Client: The target is a DUF2726 domain-containing protein from Gammaproteobacteria, possibly one domain of a longer chain. Here are the two sequences to work from.
Target sequence: PFFSPAERELLEMLQRTVGEQYLILPKVSVADVVEVTAIPRRAYWYQATNRIAAARFDFVLCDKNDLTPICVVNLDEPETDQDFIDQLCETVGLPQVNLTPAAARSYTDVREAIESALRP
Starting minibinder, 63 residues: MESLAEKFARVRRAQEEAEESGSKIAFVFDEEIVKMVEDEGELSEEDRELYRRQKKLYNLLNN

Co-folded model of the target and the binder:
């Protein structure tokens, strides 16, 4: 199926917790959200560009008016390259929430995680 | 030869221009800033902030 059970549960929970505030976009490529430009370009840069192009966010929360990305939300699963995504988000200043499937079932856990990620 | 201060100014300008386009979250990277800085305490606050972000990305790309 298009969404795993855990992904479906998280999407439904995001709609309940913040769906009135944000547009929720699933399965968004990291490269569609973040652009890193090297000066000058070097051979190792192509490797980093490929990692960005191969990575995706499970969900992106966007401002409803201008449709810009505000925060990203990922399911924390062991097989993903989450360390790379975490460090990239920190470096570029993109707020990020990582939720276990258990936390994703809790209204309070989801809302608190998002509020904490958006706190200045 | 471009001085360290000129590199900071060029990267800052490029970053501002990329941000004004507004289409994506932009980050302009110049690894030479990381390699040329010997003592971040001697940098202005503005340059130190830029250096720290450059250093984080440099470490990510090389690990």
């Amino acid at each position: 199926p298009f969404f795993s059970p855990a992904e479906r549960e998280l999407l439904e929970m995001l709609q309940r917790t913040v769906g009135e505030q944000y547009l929720i976009l699933p399965k968004v490529s990291v490269a569609d959200v973040v652009e890193v430009t090297a000066i000058p370009r070097r051979a190792y840069w192509y490797q980093a560009t490929n990692r960005i192009a191969a990575a995706r966010f499970d969900f992106v929360l966007c401002d409803k008016n201008d449709l810009t990305p505000i925060c990203v939300v990922n399911l924390d699963e062991p097989e993903t390259d989450q360390d790379f995504i975490d460090q990239l988000c920190e470096t570029v200043g993109l707020p990020q929430v990582n939720l276990t499937p258990a936390a994703a079932r809790s209204y309070t856990d989801v809302r608190e995680a998002i509020e904490s990620a958006l706190r200045p | 030869m471009e001085s360290l201060a000129e590199k900071f100014a060029r990267v800052r300008r490029a970053q501002e221009e990329a941000e004004e386009s507004g289409s994506k979250i932009a980050f302009v990277f110049d690894e030479e800033i990381v390699k040329m800085v010997e003592d971040e305490g001697e940098l202005s606050e503005e340059d130190r902030e830029l250096y720290r972000r450059q250093k984080k990305l440099y470490n990510l790309l090389n690990n």
How does the starting design sit on the target?

Consultant: It makes contact through one strand and two helices. Binder residues I25, F27 and F29 form backbone hydrogen bonds with V33, E35, T37 and I39, running alongside the target's own strand. At the start of the binder's second helix, E31 and E32 pair with the target's R42. Its third helix lies over two target helices: L57 meets T91, L60 covers F84, Q87 and L88, and L61 rests against Y44, W45 and A48. R53 and K56 add polar contacts near T91 and E90. All of this, including every effect on binding discussed here, is estimated from modeled structures, and no experiment has tested it.

Client: Take E31P first. E31 opens the second helix, with a salt bridge to the target's R42 and a hydrogen bond to Y44. What does proline do there?

Consultant: There is no predicted change, so the parent stays. P31 cannot form the salt bridge, but it still lies against Y44, and the binder's R10 now reaches I39. Perhaps the neighboring E32, also acidic, makes the charge at 31 less critical.

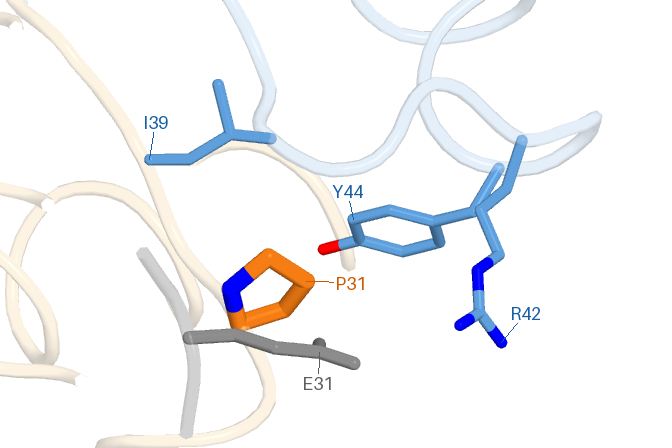
E31P, with the old side chain gray, the new one orange, and the target's I39, R42 and Y44 blue. Only one of the repeated predictions is pictured each time, with dashes for its possible hydrogen bonds; a bond that most other predictions lack is treated as absent in the text.

Client: The next design combines K24A, V28A and E31Y. K24, in the loop before the strand, hydrogen-bonds to the backbone of the target's A31 and lies along D32, V33 and E35. V28 touches I39, and E31 is as before. How does it fare?

Consultant: It is a predicted loss, and the parent is kept. The model doesn't place any of the three new side chains reliably, so there are no new contacts to read. Alanine is too short to replace lysine's charged reach, which may contribute, but the three effects can't be separated.

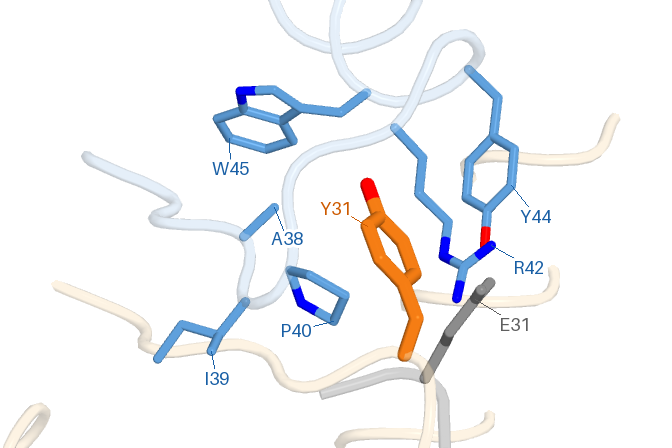
E31Y, from the design that also carries K24A and V28A, near target residues A38, I39, P40, R42, Y44 and W45.

Client: Now L60I, on the third helix. L60 sits over the target's F84, Q87 and L88.

Consultant: The prediction is level with the parent, which remains in place. I60 still covers F84 and Q87, though not L88, and its backbone gains a hydrogen bond to R51. The two side chains are equally greasy and the same size, which probably explains the tie.

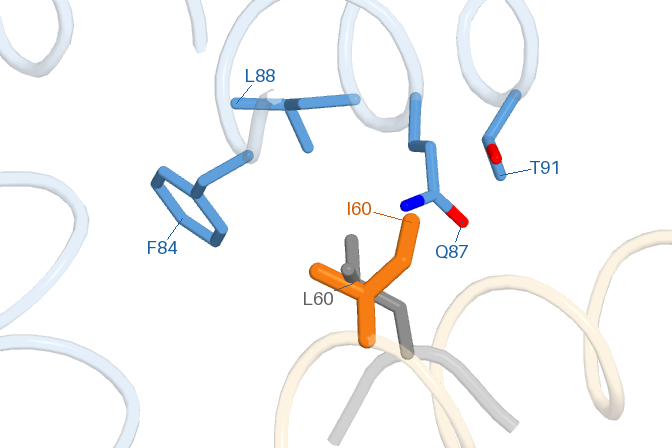
L60I beside target residues F84, Q87, L88 and T91.

Client: What about R53M? R53 is on the same helix, and its side chain hydrogen-bonds to the backbone of the target's T91.

Consultant: Again no predicted change, and the parent carries on. M53 hardly meets T91, and K56 loses its salt bridge with E90. In return, L57 reaches the target's V36, while Y58 and N62 touch W45. The new nonpolar contacts may offset the lost polar ones.

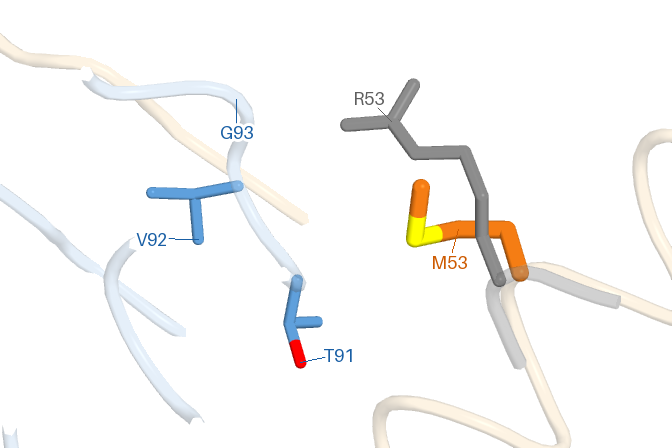
R53M near target residues T91, V92 and G93.

Client: Next, K24E, V28A and L57F together. K24 and V28 have the contacts already described, and L57 rests on the target's T91.

Consultant: This one is a large predicted loss, so the parent stands. None of the three replacements has a dependable position in the model. K24E does reverse a charge close to the target's acidic D32 and E35, where repulsion is plausible. How much each replacement costs remains unknown.

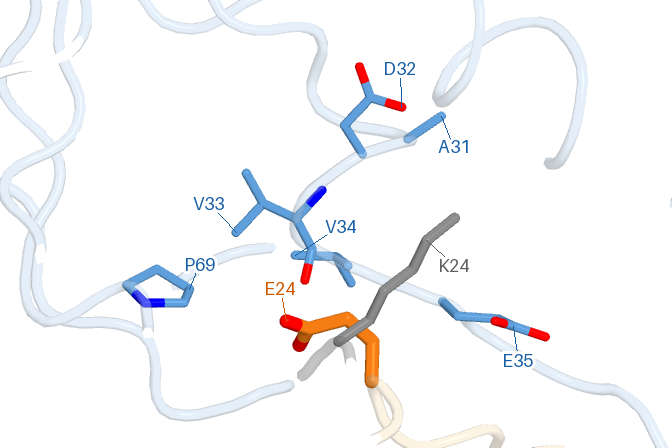
K24E laid onto the earlier design's pose, near target residues A31, D32, V33, V34, E35 and P69.

Client: L57S changes that helix position alone. What happens when the leucine on T91 becomes serine?

Consultant: A predicted loss, this time from a single replacement; the parent is unchanged. The model gives S57 no reliable contacts. Serine is small and polar, so it probably can't supply the nonpolar cover that leucine gave.

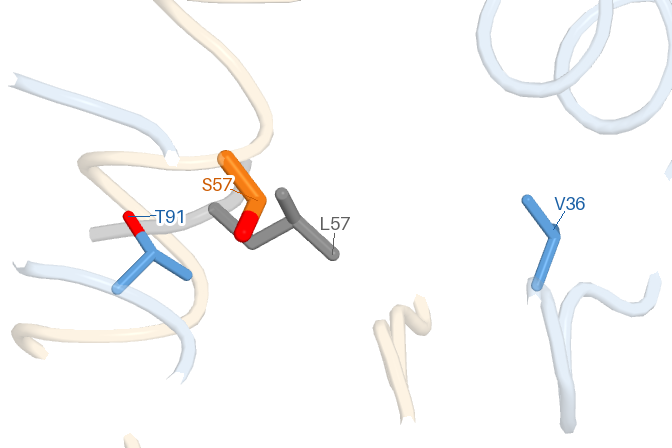
L57S, shown with target residues V36 and T91.

Client: Then F27S, V28W and L57V in one design. F27, in the middle of the strand, has backbone hydrogen bonds with the target's E35 and T37, and its ring lies on V36, T91 and V92. V28 touches I39, and L57 touches T91.

Consultant: The parent survives this one too, as the design is a predicted loss. All three new residues are poorly defined in the model. Exchanging a large aromatic ring for a small polar group at 27 likely gives up nonpolar contact, but the other two replacements may share the blame.

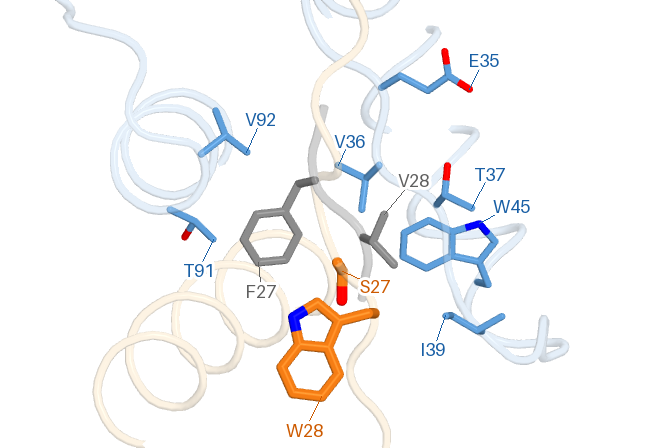
F27S and V28W laid onto the earlier design's pose, near target residues E35, V36, T37, I39, W45, T91 and V92.

Client: I25A is a single replacement at the first strand position. I25 shares backbone hydrogen bonds with the target's V33 and E35, and its side chain covers P69, V92 and L94.

Consultant: No predicted change here, and the parent holds. A25 keeps the backbone bond with E35 and still touches L94, but loses V33, P69 and V92. Elsewhere, E31 gains a backbone hydrogen bond with I39. Side-chain bulk at 25 seems to matter less than its contact list suggests.

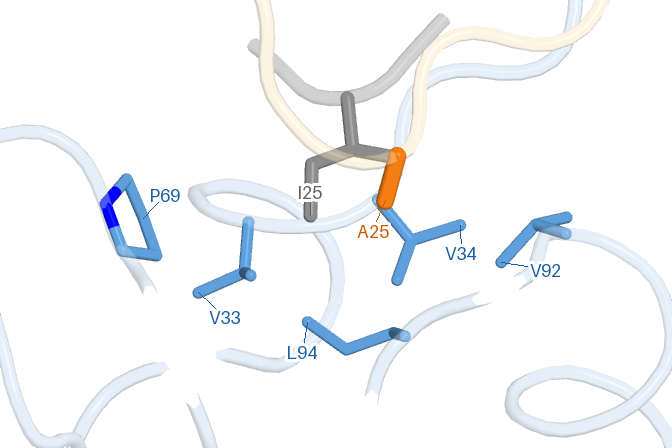
I25A near target residues V33, V34, P69, V92 and L94.

Client: Another design combines I25V, A26V and K35E. I25 is as just described, A26 only grazes the target's E35, and K35, on the second helix, has no steady contact.

Consultant: This is a predicted gain, so V25, V26 and E35 all enter the new parent. V25 keeps both backbone bonds and its hold on V92. V26 adds only a light touch on the target's T37, and the binder's E35 still has no steady contact. F29 and L57 now reach V36. The contacts don't show which replacement helps.

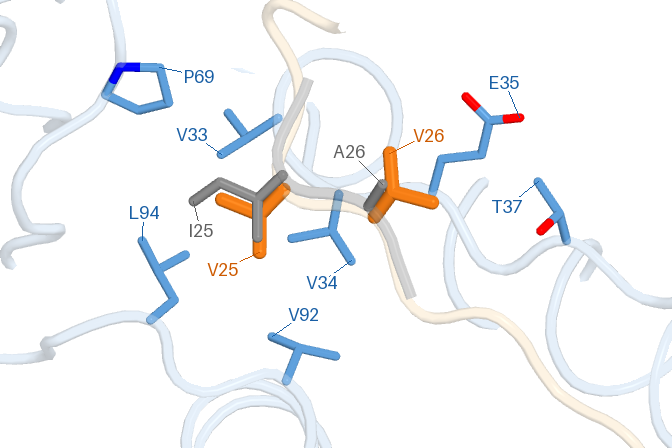
I25V and A26V near target residues V33, V34, E35, T37, P69, V92 and L94.

Client: From that parent, consider K24L, E32M and L60F. K24 still bonds to the backbone of the target's A31 and lies on D32 and V33. E32 touches P40, and L60 covers F84, Q87 and L88, with a backbone hydrogen bond to R51.

Consultant: A large loss is predicted, and the parent stays. No new side chain is placed with confidence. Two charged residues have become nonpolar, which may remove favorable attraction to the target, but L60F could be just as responsible.

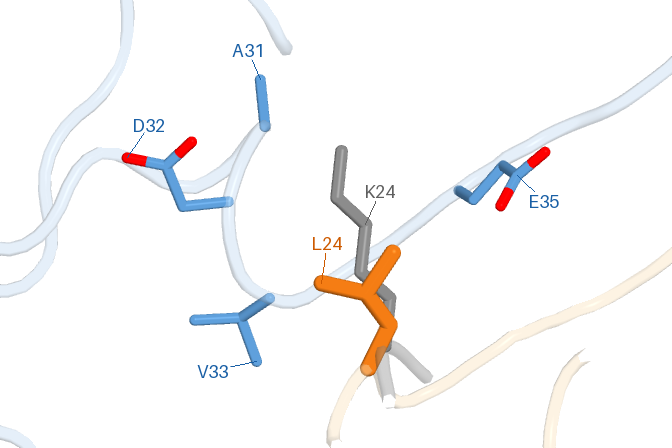
K24L, from the design that also carries E32M and L60F, near target residues A31, D32, V33 and E35.

Client: L57M returns to the third helix, where L57 now lies on the target's V36.

Consultant: Here the prediction is a gain, and M57 joins the parent. It touches both V36 and T91, while E31 regains its salt bridge with R42 and bonds through its backbone to I39. Methionine is nonpolar like leucine but longer and more flexible, which may help it reach both residues.

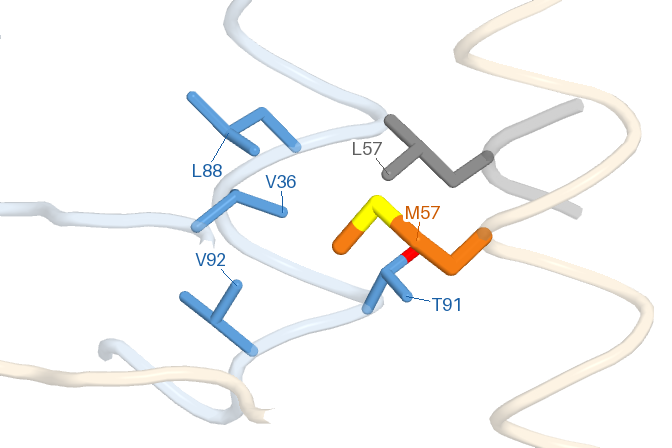
L57M near target residues V36, L88, T91 and V92.

Client: What does L60F do by itself? L60 still covers F84, Q87 and L88.

Consultant: It brings a predicted loss, so leucine stays in the parent. F60 touches the same three target residues, but R53 loses its hydrogen bond to the backbone of T91, and F27 no longer touches T91. The larger ring may disturb its surroundings.

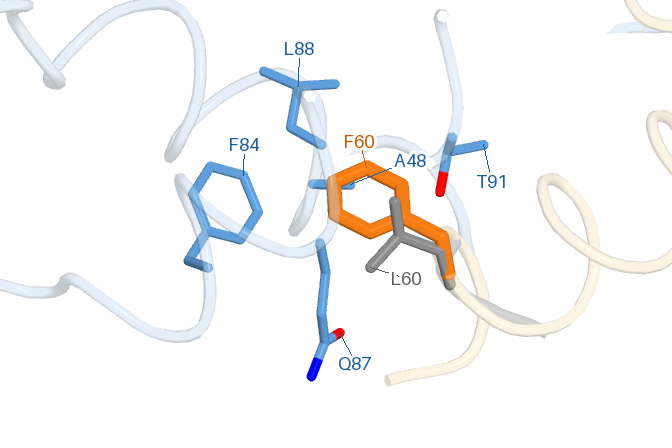
L60F near target residues A48, F84, Q87, L88 and T91.

Client: And N63D, at the binder's very end, where N63 just brushes the target's R51?

Consultant: The parent and this design are predicted to be equal, so nothing carries over. D63 brushes R51 in the same way. With so little contact, the added negative charge probably has little to act on.

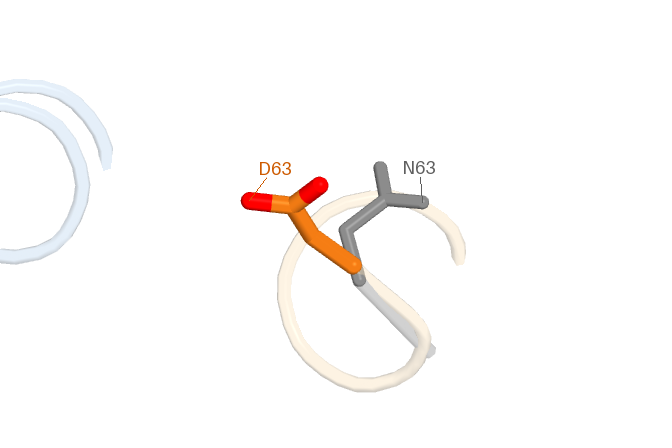
N63D at the end of the chain, with no target residue close enough to be drawn.

Client: Now R10T, F27W and F29Y together. R10, on the first helix, grazes the target's I39. F27 covers T91 and V92, and F29 covers A38 and Y44, both with backbone bonds to the target strand.

Consultant: That is a large predicted loss, and the parent remains. Yet W27 and Y29 keep their backbone bonds and most of their contacts; F29's touch on Y44 goes, as does R10's on I39. The contacts don't account for a loss of this size, and the replacements can't be told apart.

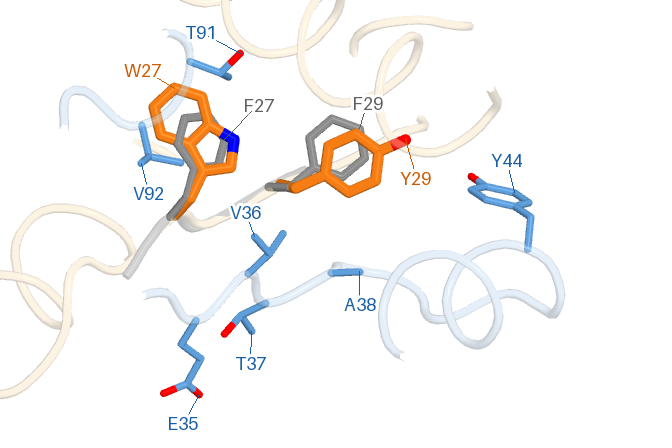
F27W and F29Y near target residues E35, V36, T37, A38, Y44, T91 and V92.

Client: K56H replaces the lysine that forms a salt bridge with the target's E90. What follows?

Consultant: A predicted loss follows, and lysine is retained in the parent. H56 only skims T91, and the salt bridge is gone. Histidine is shorter and usually uncharged at neutral pH, a likely handicap opposite E90. Still, the R53M design also lacked this salt bridge without losing ground, so it may not be the whole story.

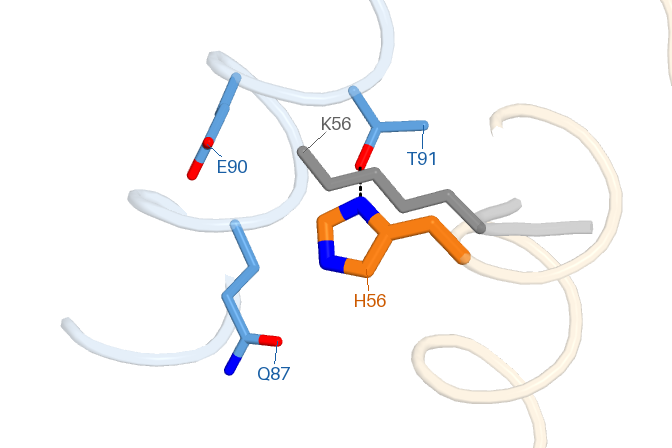
K56H near target residues Q87, E90 and T91.

Client: D30E lengthens an acidic side chain in the loop after the strand. D30 lightly touches the target's I39.

Consultant: No predicted change, so D30 stays. E30 makes no steady contact, and both F29 and E31 lose backbone bonds with I39, while L61 gains W45. Charge is preserved and the original contact was slight, which fits the tie.

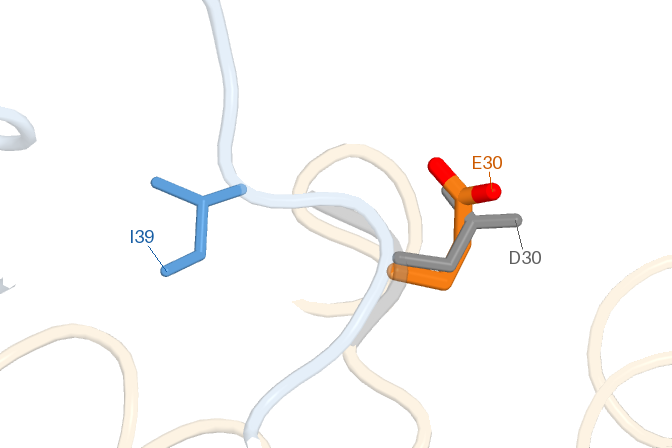
D30E near the target's I39.

Client: V25I restores the original isoleucine in the present parent, where V25 bonds with V33 and E35 and covers V92. Does it matter?

Consultant: Apparently not: the two are predicted to be equal, and V25 stays. I25 keeps the backbone bonds and touches P69 and L94 as well as V92. Both side chains are nonpolar and similar in shape, so either probably suits this spot.

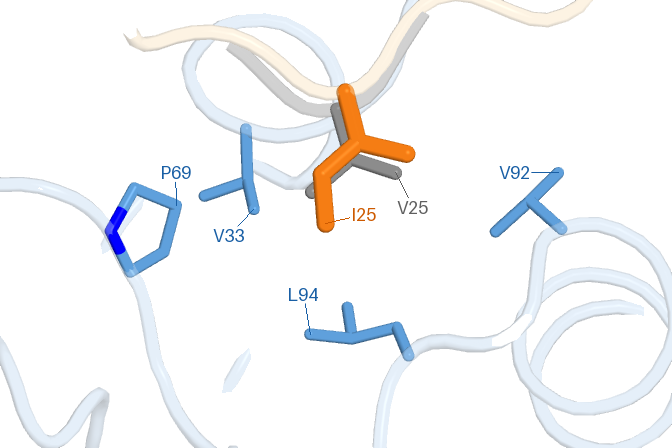
V25I near target residues V33, P69, V92 and L94.

Client: The next design has R10M, M57Q and N62Y. R10 grazes I39, M57 covers V36 and T91, and N62, near the end of the third helix, touches the target's Y44.

Consultant: The prediction is a large loss, leaving the parent as it was. Q57 keeps T91 but not V36, Y62 still touches Y44, and M10 has no steady contact. L61 also comes away from Y44. Glutamine's polarity is a plausible problem at 57, but the design doesn't isolate it.

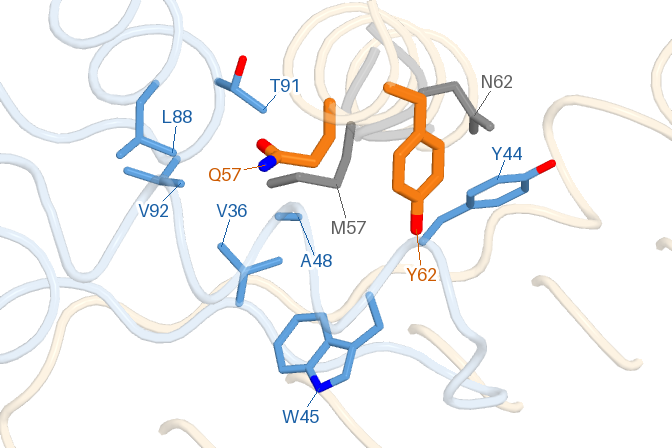
M57Q and N62Y near target residues V36, Y44, W45, A48, L88, T91 and V92.

Client: And N62F alone, starting from the same contact with Y44?

Consultant: A predicted gain, and F62 enters the parent. It covers Q47 and A48 as well as Y44, although E31 loses its salt bridge with R42. A large nonpolar ring probably buries more surface here than asparagine can.

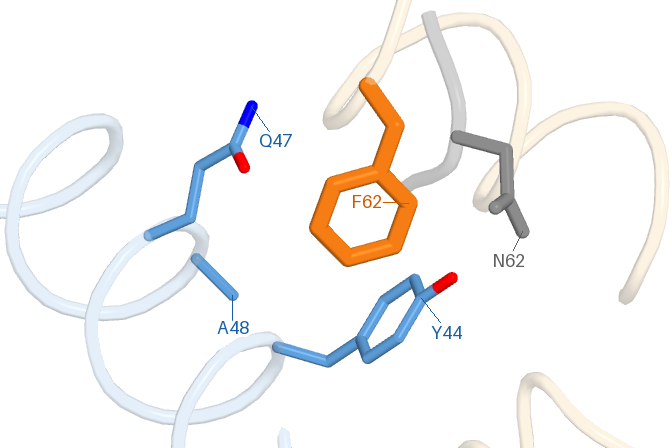
N62F near target residues Y44, Q47 and A48.

Client: Which design is the overall best, and how does it compare with the start?

Consultant: It is this parent, carrying I25V, A26V, K35E, L57M and N62F, and it is a large predicted gain over the start. In its model, the binder's E31, E32 and E35 all form salt bridges with the target's R41, and M57 touches V36, L88 and T91.
Best design: MESLAEKFARVRRAQEEAEESGSKVVFVFDEEIVEMVEDEGELSEEDRELYRRQKKMYNLLFN

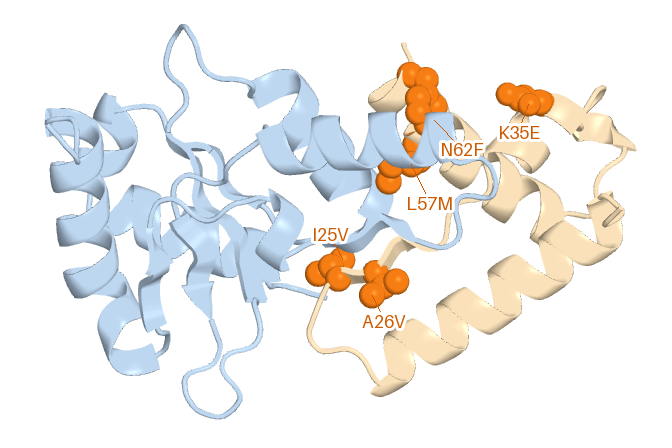
The whole complex, with the target pale blue, the binder pale orange, and side chains that differ from the start as orange spheres.

Client: So what does this target want from a binder?

Consultant: The predictions favor a strand that pairs with the target's V33 to T37, backed by a mostly nonpolar helix. At 25, backbone pairing seems to count most: valine and isoleucine tie, and even alanine was tolerated. F27 and F29 supply aromatic cover, and K24 sits near acidic D32; replacements at these three appeared only in losing combinations, so keeping them is prudent rather than proven.

On the third helix, position 57 wants a nonpolar side chain that reaches V36 and T91. Methionine is favored over leucine, and serine loses. Position 60 accepts leucine or isoleucine, but phenylalanine costs. Position 62 favors phenylalanine over Y44, Q47 and A48; tyrosine was seen only within a losing group. At 56, lysine opposite E90 is preferred to histidine.

Acidic residues on the second helix suit the target's R41 and R42, though E31P shows that not every one is essential, and K35E's own share of its group's gain is unknown. R53M, D30E and N63D made no predicted difference. What to avoid is a small polar residue at 57, a bulky ring at 60, and, more tentatively, removing the positive charge at 24.